# Shaping a minibinder against a HIT family protein

The target is a HIT family protein from Actinomycetota, or possibly one domain of it: MADFDPSCELCEAARFTHWYHEDDVCWIADCEVCSVPMVVWKPHGTEPSAADLAHMLACLTRVGEQRFGAEAFTIDREMRQIPTHFHAHCRDAEWFRLRQVRRMSRYTGVGTDRVER

The starting design is a 92-residue minibinder: SREDLRRFFEEFLDDLRNEVPQPGVEELIRELRELMNRVMEENRGSSMRELISALIRDLERFLEEKREQMSSQFKAMLKIFIEVLELFREAY

The site has a helical face, where target Phe96, Met104 and Tyr107 lie among Arg99, Arg103 and Arg106. Nearby, a loop bearing target Glu71 leads into a strand, Phe73 to Asp76, followed by Arg77. The binder meets these surfaces mainly with helices 1 and 4.

All structures and binding effects here are predicted rather than measured. Each candidate is made from, and compared with, the best design so far, the incumbent. Edits always refer to the binder.

## The helical face and the strand

Candidate 1 combines F8E and V84S. Phe8, in helix 1, lies against target Gln100, Arg103, Met104 and Tyr107, while Val84, in helix 4, meets Gln100, Val101 and Met104. Predicted binding by this variant trails that of the incumbent. Glu8 gains a salt bridge to target Arg106 but covers less of the face, and Ser84 hardly reaches it. The new ion pair probably cannot repay the lost nonpolar contact.

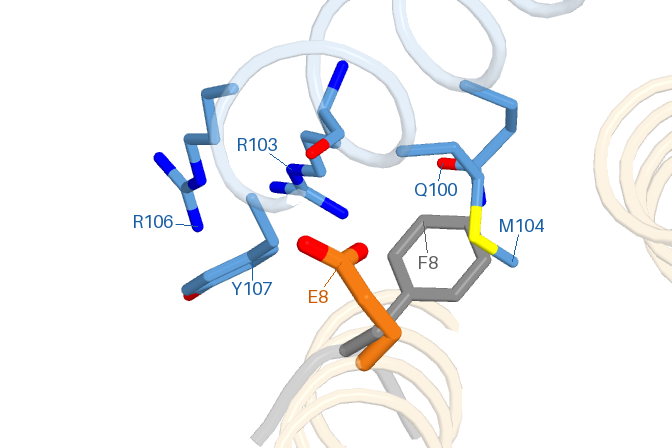
F8E beside target Arg103, Met104, Arg106 and Tyr107, with the old side chain gray, the new one orange and target residues blue. The close-ups each come from a single predicted structure, whose polar contacts are dashed; the description keeps to bonds found in a majority of the models.

Candidate 2 carries D4L, E11L, Q73E and K79R. Asp4 and Glu11 touch target Tyr107, and Glu11 also pairs with Arg103 and Arg106. Gln73 rests on target Thr74, and Lys79 pairs with target Glu71. Once these edits are in the sequence, predicted affinity is far lower. The binder cannot be placed reliably, so the loss of Glu11's charge is only a suspect.

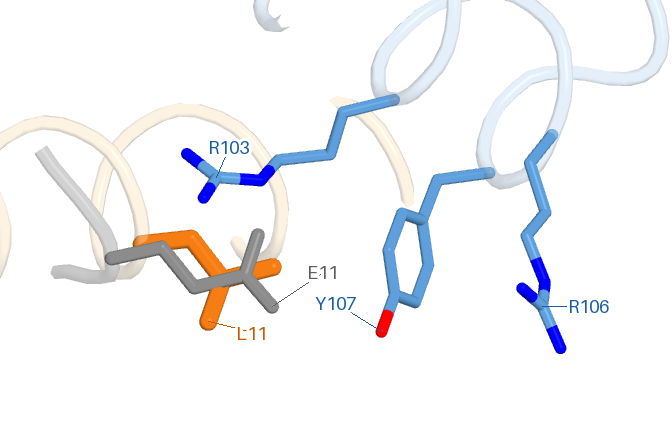
E11L beside target Arg103, Arg106 and Tyr107.

Candidate 3 brings E19Q, P21V, S72R and A76V. Glu19, in helix 1, pairs with target Arg99, and Pro21, in the following loop, touches target Leu57. In helix 4, Ser72 grazes the target's Glu71 loop and Ala76 rests on it. The computed affinity conferred by these edits exceeds that of the incumbent, and all four carry forward. Gln19 hydrogen-bonds to the backbone of target Arg77, and Arg72 to that of target Ala70 and Phe73. Val21 reaches target Leu53, Leu57 and Arg77. Val76 stays on target Glu71, though binder Lys75 loses its bridge there. Backbone bonds and broader packing plausibly help, but no edit can be credited alone.

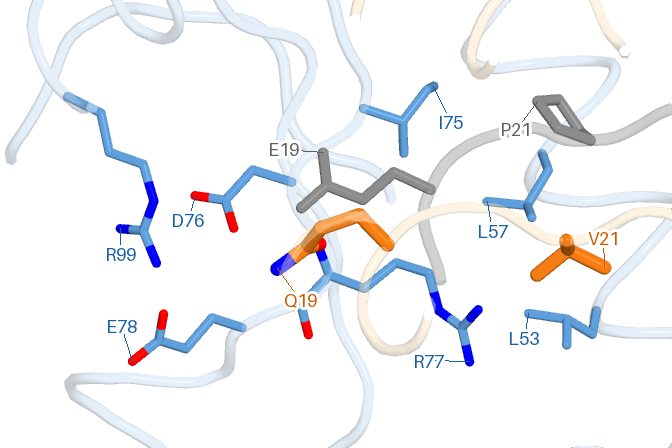
E19Q and P21V among target Leu53, Leu57, Asp76, Arg77 and Arg99.

Candidate 4 applies R72L and V76K to the arginine that bonds to the target backbone and the valine on target Glu71. If we introduce them, we see much looser binding in the prediction. Leu72 merely leans on Glu71, Lys76 bonds to its backbone, and binder Lys79 loses its salt bridge. Leucine's side chain cannot donate hydrogen bonds, which may explain part of the drop.

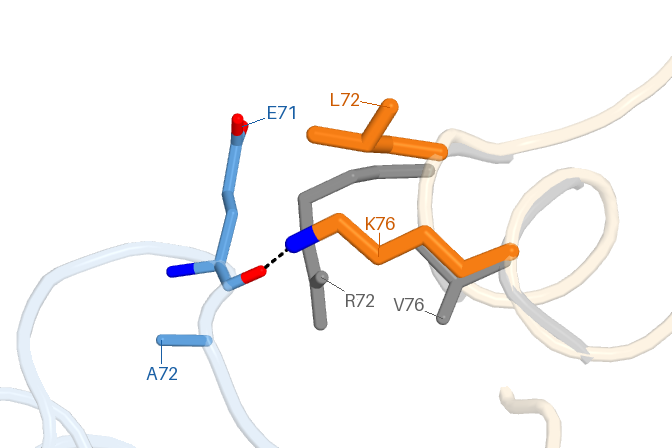
R72L and V76K near target Glu71 and Ala72, with the old binder overlaid on the new pose.

## Around target Phe96

Candidate 5 pairs D15W with V20Y. Asp15, in helix 1, touches target Phe96, bridges Arg99 and Arg103, and hydrogen-bonds to Gln100. Loop residue Val20 only brushes target Arg77. The variant's modelled grip on the target loosens. Trp15 lies against target Trp95, Phe96 and Arg99, and Tyr20 against target Arg77. Beside these arginines, added bulk seems a poor exchange for negative charge.

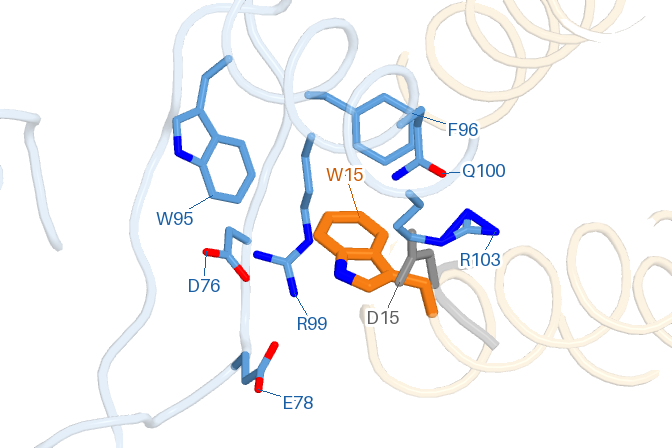
D15W among target Trp95, Phe96, Arg99, Gln100 and Arg103.

Candidate 6 carries Q19K, Q73Y, M77L and I80Q. Gln19 and Gln73 bond to the target backbone at Arg77 and Ile75 respectively. Met77 and Ile80, in helix 4, both touch target Phe96, and Ile80 also meets Ala93 and Arg97. Predicted binding by this variant falls far behind the incumbent's. No dependable arrangement of the complex emerges, so contacts cannot tell us why.

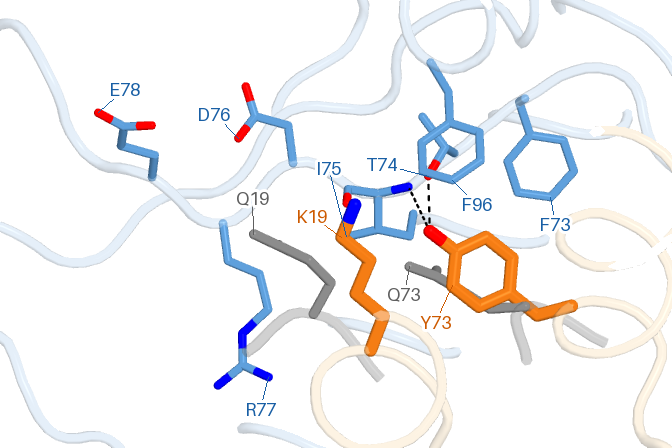
Q73Y and Q19K along target residues Phe73 to Glu78.

Candidate 7 makes F12Y in helix 1 and M77F in helix 4, changing two residues that rest on target Phe96. With both in the sequence, affinity is expected to be lower. Both keep that contact, Tyr12 adding target Gln100 and Phe77 adding target Thr74, but binder Asp15 loses its bonds to Arg99 and Gln100. The larger side chains may displace this polar neighbor.

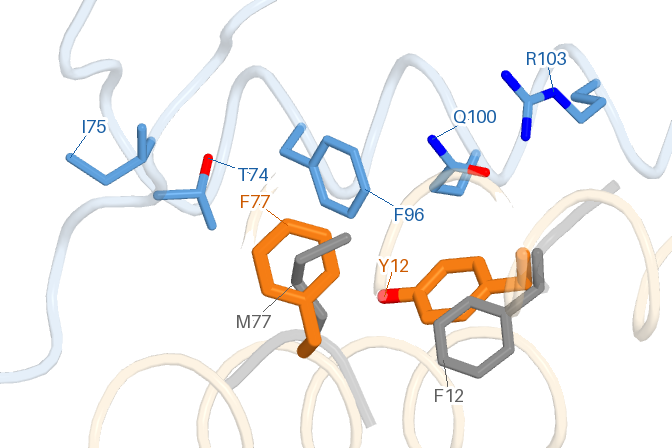
F12Y and M77F around target Thr74, Phe96 and Gln100.

Candidate 8 joins M77F with L87F. Met77 sits on target Phe96, and Leu87, further along helix 4, on target Met104. The predicted affinity conferred by this pair trails the incumbent's. Phe77 again adds target Thr74, while Phe87 only skims target Val101. Binder Arg72 loses its backbone bonds and Asp15 its bridge to target Arg99. That bridge breaks in both Phe77 candidates, suggesting that the ring fits awkwardly.

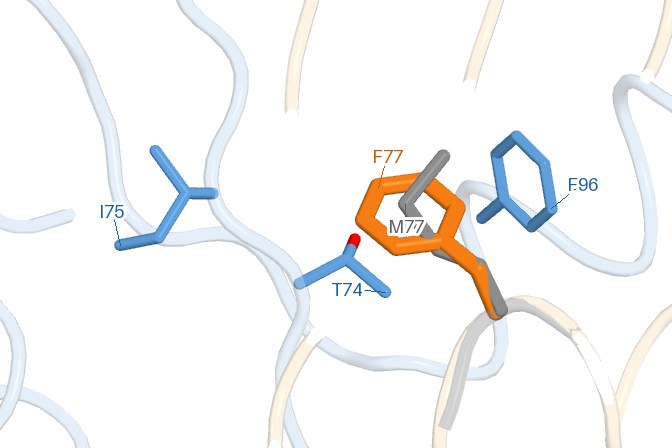
M77F beside target Thr74, Ile75 and Phe96.

## The target's Glu71 loop, strand and neighbors

Candidate 9 makes V76L and K79Y, where the valine touches target Glu71 and the lysine pairs with its charge. If we introduce these edits, we see looser computed binding. Leu76 keeps the contact, but Tyr79 finds no lasting partner, and binder Gln19 slips off target Asp76 and Arg77. The missing salt bridge is one likely cost.

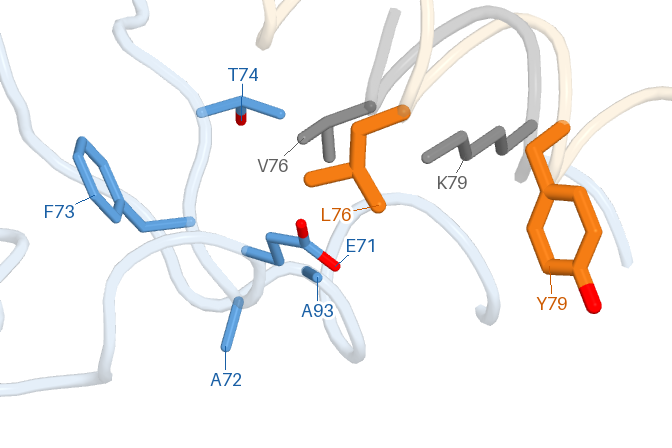
V76L and K79Y near target Glu71, Phe73 and Ala93.

Candidate 10 combines Q19E and M77K. Gln19 holds target Asp76 and Arg77, and Met77 touches target Phe96. The variant's grip is predicted to loosen. Glu19 regains the bridge to target Arg99 but sits near the like charge of Asp76. Lys77 keeps Phe96 and bonds to the backbone of target Ile75, while binder Arg72 loses its backbone bonds. Both repulsion and a charge in a nonpolar setting could contribute.

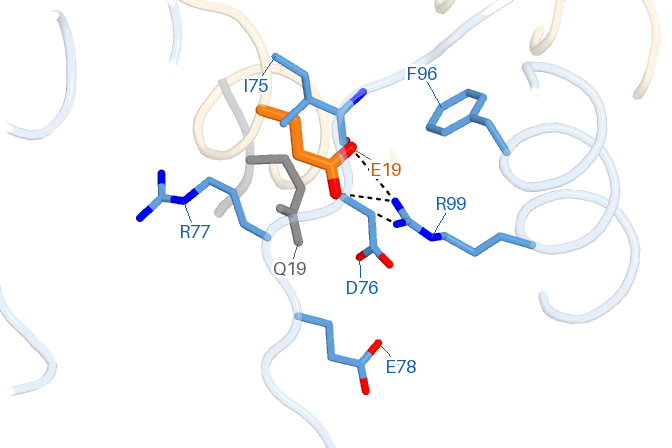
Q19E among target Ile75, Asp76, Arg77 and Arg99.

Candidate 11 carries R72S and K79R. Arg72 bonds to the backbone of target Ala70 and Phe73, and Lys79 pairs with target Glu71. Modelled binding by this variant trails that of the incumbent. Arg79 preserves the bridge, but Ser72 scarcely reaches the target and binder Gln19 loses its hold. The lost backbone bonds seem the likelier cause.

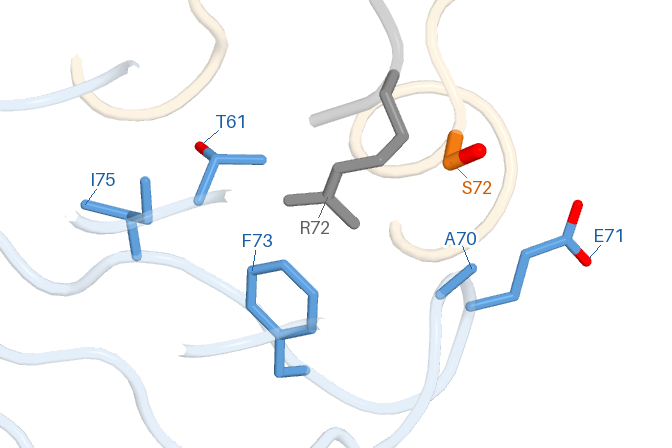
R72S beside target Ala70, Glu71 and Phe73.

Candidate 12 makes Q19E and Q73N, at the glutamines that bond to the backbone of target Arg77 and Ile75. Once both are in the sequence, predicted affinity is lower. Asn73 keeps its bond but no longer touches target Thr74. Glu19 again trades its backbone bond for a bridge to target Arg99, close to acidic Asp76. A neutral amide probably suits that spot better.

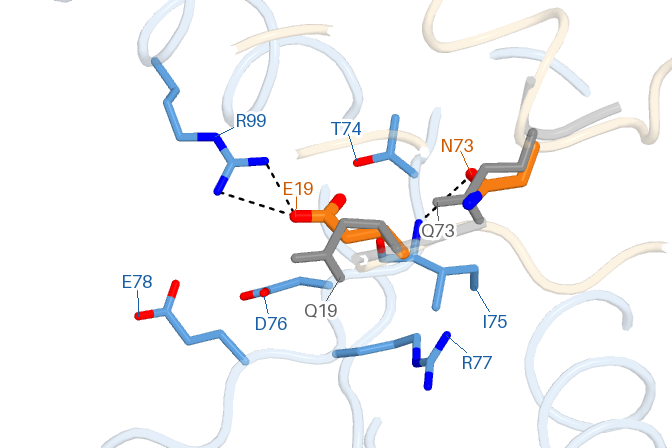
Q19E and Q73N with target Thr74, Ile75, Asp76, Arg77 and Arg99.

Candidate 13 applies F12L and M77Y to two contacts with target Phe96. The computed affinity conferred by these edits falls far below the incumbent's. Leu12 leaves Phe96, while Tyr77 keeps it and bonds to the backbone of target Ile75. Binder Asp15 loses its bridge to target Arg99, and Arg72 its backbone bonds. Lost aromatic packing at position 12 may compound crowding at 77.

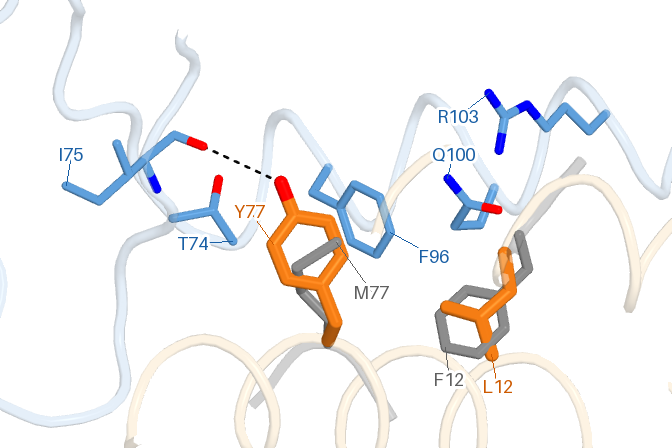
M77Y and F12L around target Thr74, Ile75, Phe96 and Arg103.

Candidate 14 pairs D4F with V76R. Asp4, early in helix 1, touches target Tyr107, and Val76 touches target Glu71. If we introduce the pair, we expect looser binding. Phe4 spreads over target Met104, Tyr107 and Thr108. Arg76 bonds to the backbone of target Ala70 and Phe73, while binder Arg72 replaces Lys79 as the partner of Glu71. The new arginine appears to compete with its neighbors for the same sites.

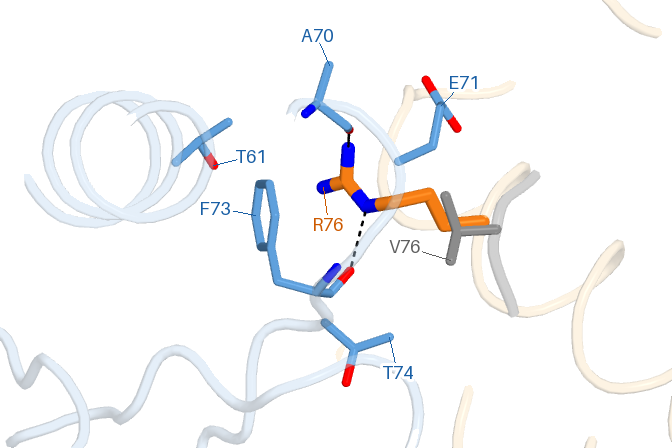
V76R beside target Ala70, Glu71 and Phe73.

## Target Tyr107 and the edges of the site

Candidate 15 carries E11D, N18E, R72S and Q73N. Glu11 bridges target Arg103 and Arg106 and bonds to Tyr107, Asn18 grazes target Arg77, and binder Arg72 and Gln73 hold the target backbone. The predicted grip of this variant loosens. The backbone of Glu18 bonds to target Arg77, and Asn73 keeps target Ile75, but Asp11 misses Arg106 and Ser72 makes almost no contact. Shorter reach is a plausible shared cause.

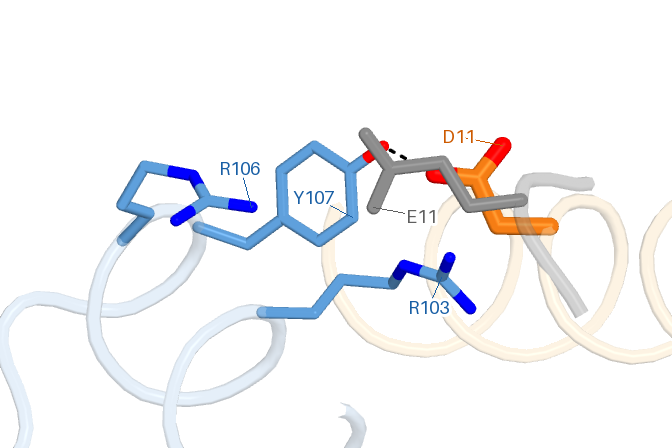
E11D beside target Arg103, Arg106 and Tyr107.

Candidate 16 makes L5V and F88L. Leu5, in helix 1, has no consistent target contact, while Phe88, in helix 4, lies on target Met104 and Thr108. Predicted binding by this variant surpasses that of the incumbent, and both edits carry forward. Leu88 keeps both partners and adds target Val110, and binder Gln19 gains a hydrogen bond to target Asp76. Leucine may fit this edge better, although Val5, still off the interface, could act indirectly.

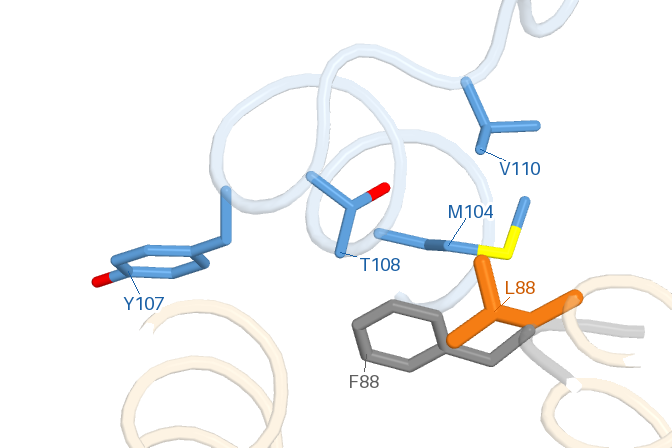
F88L among target Met104, Tyr107, Thr108 and Val110.

Candidate 17 combines R7E and K75R. Arg7, in helix 1, rests on target Tyr107, and Lys75, in helix 4, has no regular partner. With these edits in the sequence, computed affinity is higher, and both carry forward. Glu7 keeps Tyr107, and Arg75 forms a salt bridge to target Glu71, though binder Asp15 leaves target Phe96. Either the new bridge or a better charge match with the arginine-rich face could explain the gain.

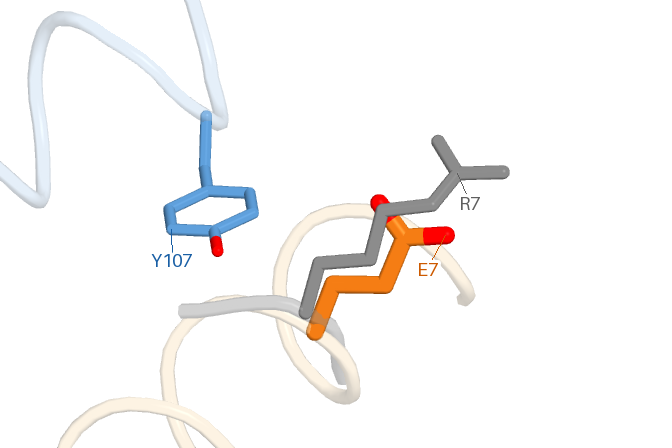
R7E beside target Tyr107.

Candidate 18 makes F8W and Q73M. Phe8 sits among target Gln100, Arg103, Met104 and Tyr107, while Gln73 touches target Thr74 and bonds to the Ile75 backbone. The predicted affinity conferred by the pair trails the incumbent's by a wide margin. Trp8 keeps those neighbors and adds a hydrogen bond to Gln100. Met73 lies along the strand without bonding to it, and binder Gln19 loses its bonds to target Asp76 and Arg77. These losses may be responsible, but tryptophan's bulk cannot be excluded.

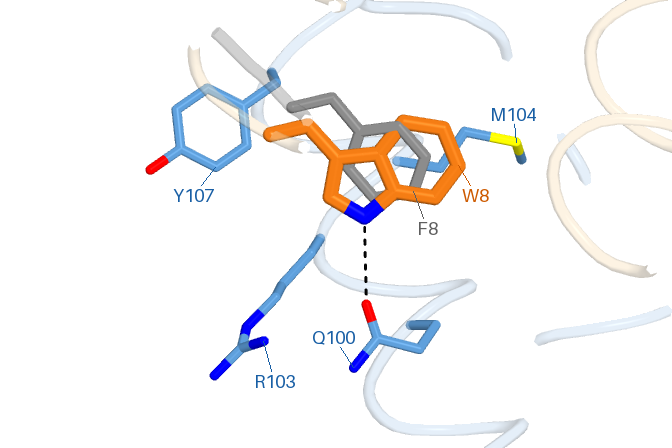
F8W among target Gln100, Arg103, Met104 and Tyr107.

Candidate 19 carries D4N and R72S. In this incumbent, Asp4 touches target Tyr107 and Thr108, and Arg72 only brushes the region around target Glu71. If we introduce these edits, we see looser modelled binding. Asn4 bonds to the Tyr107 backbone but leaves Thr108, Ser72 hardly touches the target, and binder Gln19 loses its bond to target Asp76. With Arg72 already so lightly engaged, the contacts offer no clear explanation.

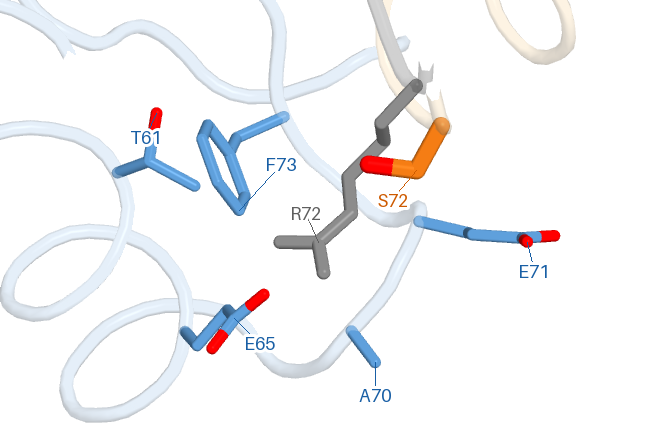
R72S near target Thr61, Glu65, Ala70, Glu71 and Phe73.

## The whole interface

The best design is candidate 17, which carries L5V, R7E, E19Q, P21V, S72R, K75R, A76V and F88L. It is predicted to bind far better than the starting design, and its interface is modelled with confidence.

Its sequence is: SREDVREFFEEFLDDLRNQVVQPGVEELIRELRELMNRVMEENRGSSMRELISALIRDLERFLEEKREQMSRQFRVMLKIFIEVLELLREAY

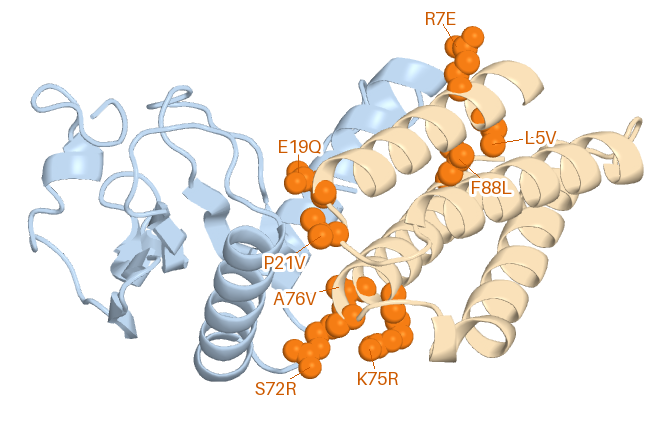
The final complex, with the target pale blue, the binder pale orange and side chains that differ from the start as orange spheres.

Because every candidate combines edits, preferences at single positions remain inferences. On the target's helical face, the predictions favor a nonpolar core of binder Phe8, Phe12, Met77, Ile80, Val84 and Leu88 over target Phe96, Met104 and their neighbors. Beside it they favor acids at binder positions 11 and 15, facing target Arg99 and Arg103.

Along the strand, they favor neutral glutamines at binder positions 19 and 73 that bond to the target backbone, with a small nonpolar residue at 21 against target Leu53 and Leu57. Around target Glu71, they favor basic side chains at binder positions 72, 75 and 79 and a compact valine at 76.

The predictions argue against an acid at binder position 19, a ring or a charge at 77, a long basic residue at 76, and added bulk that costs existing salt bridges or backbone hydrogen bonds.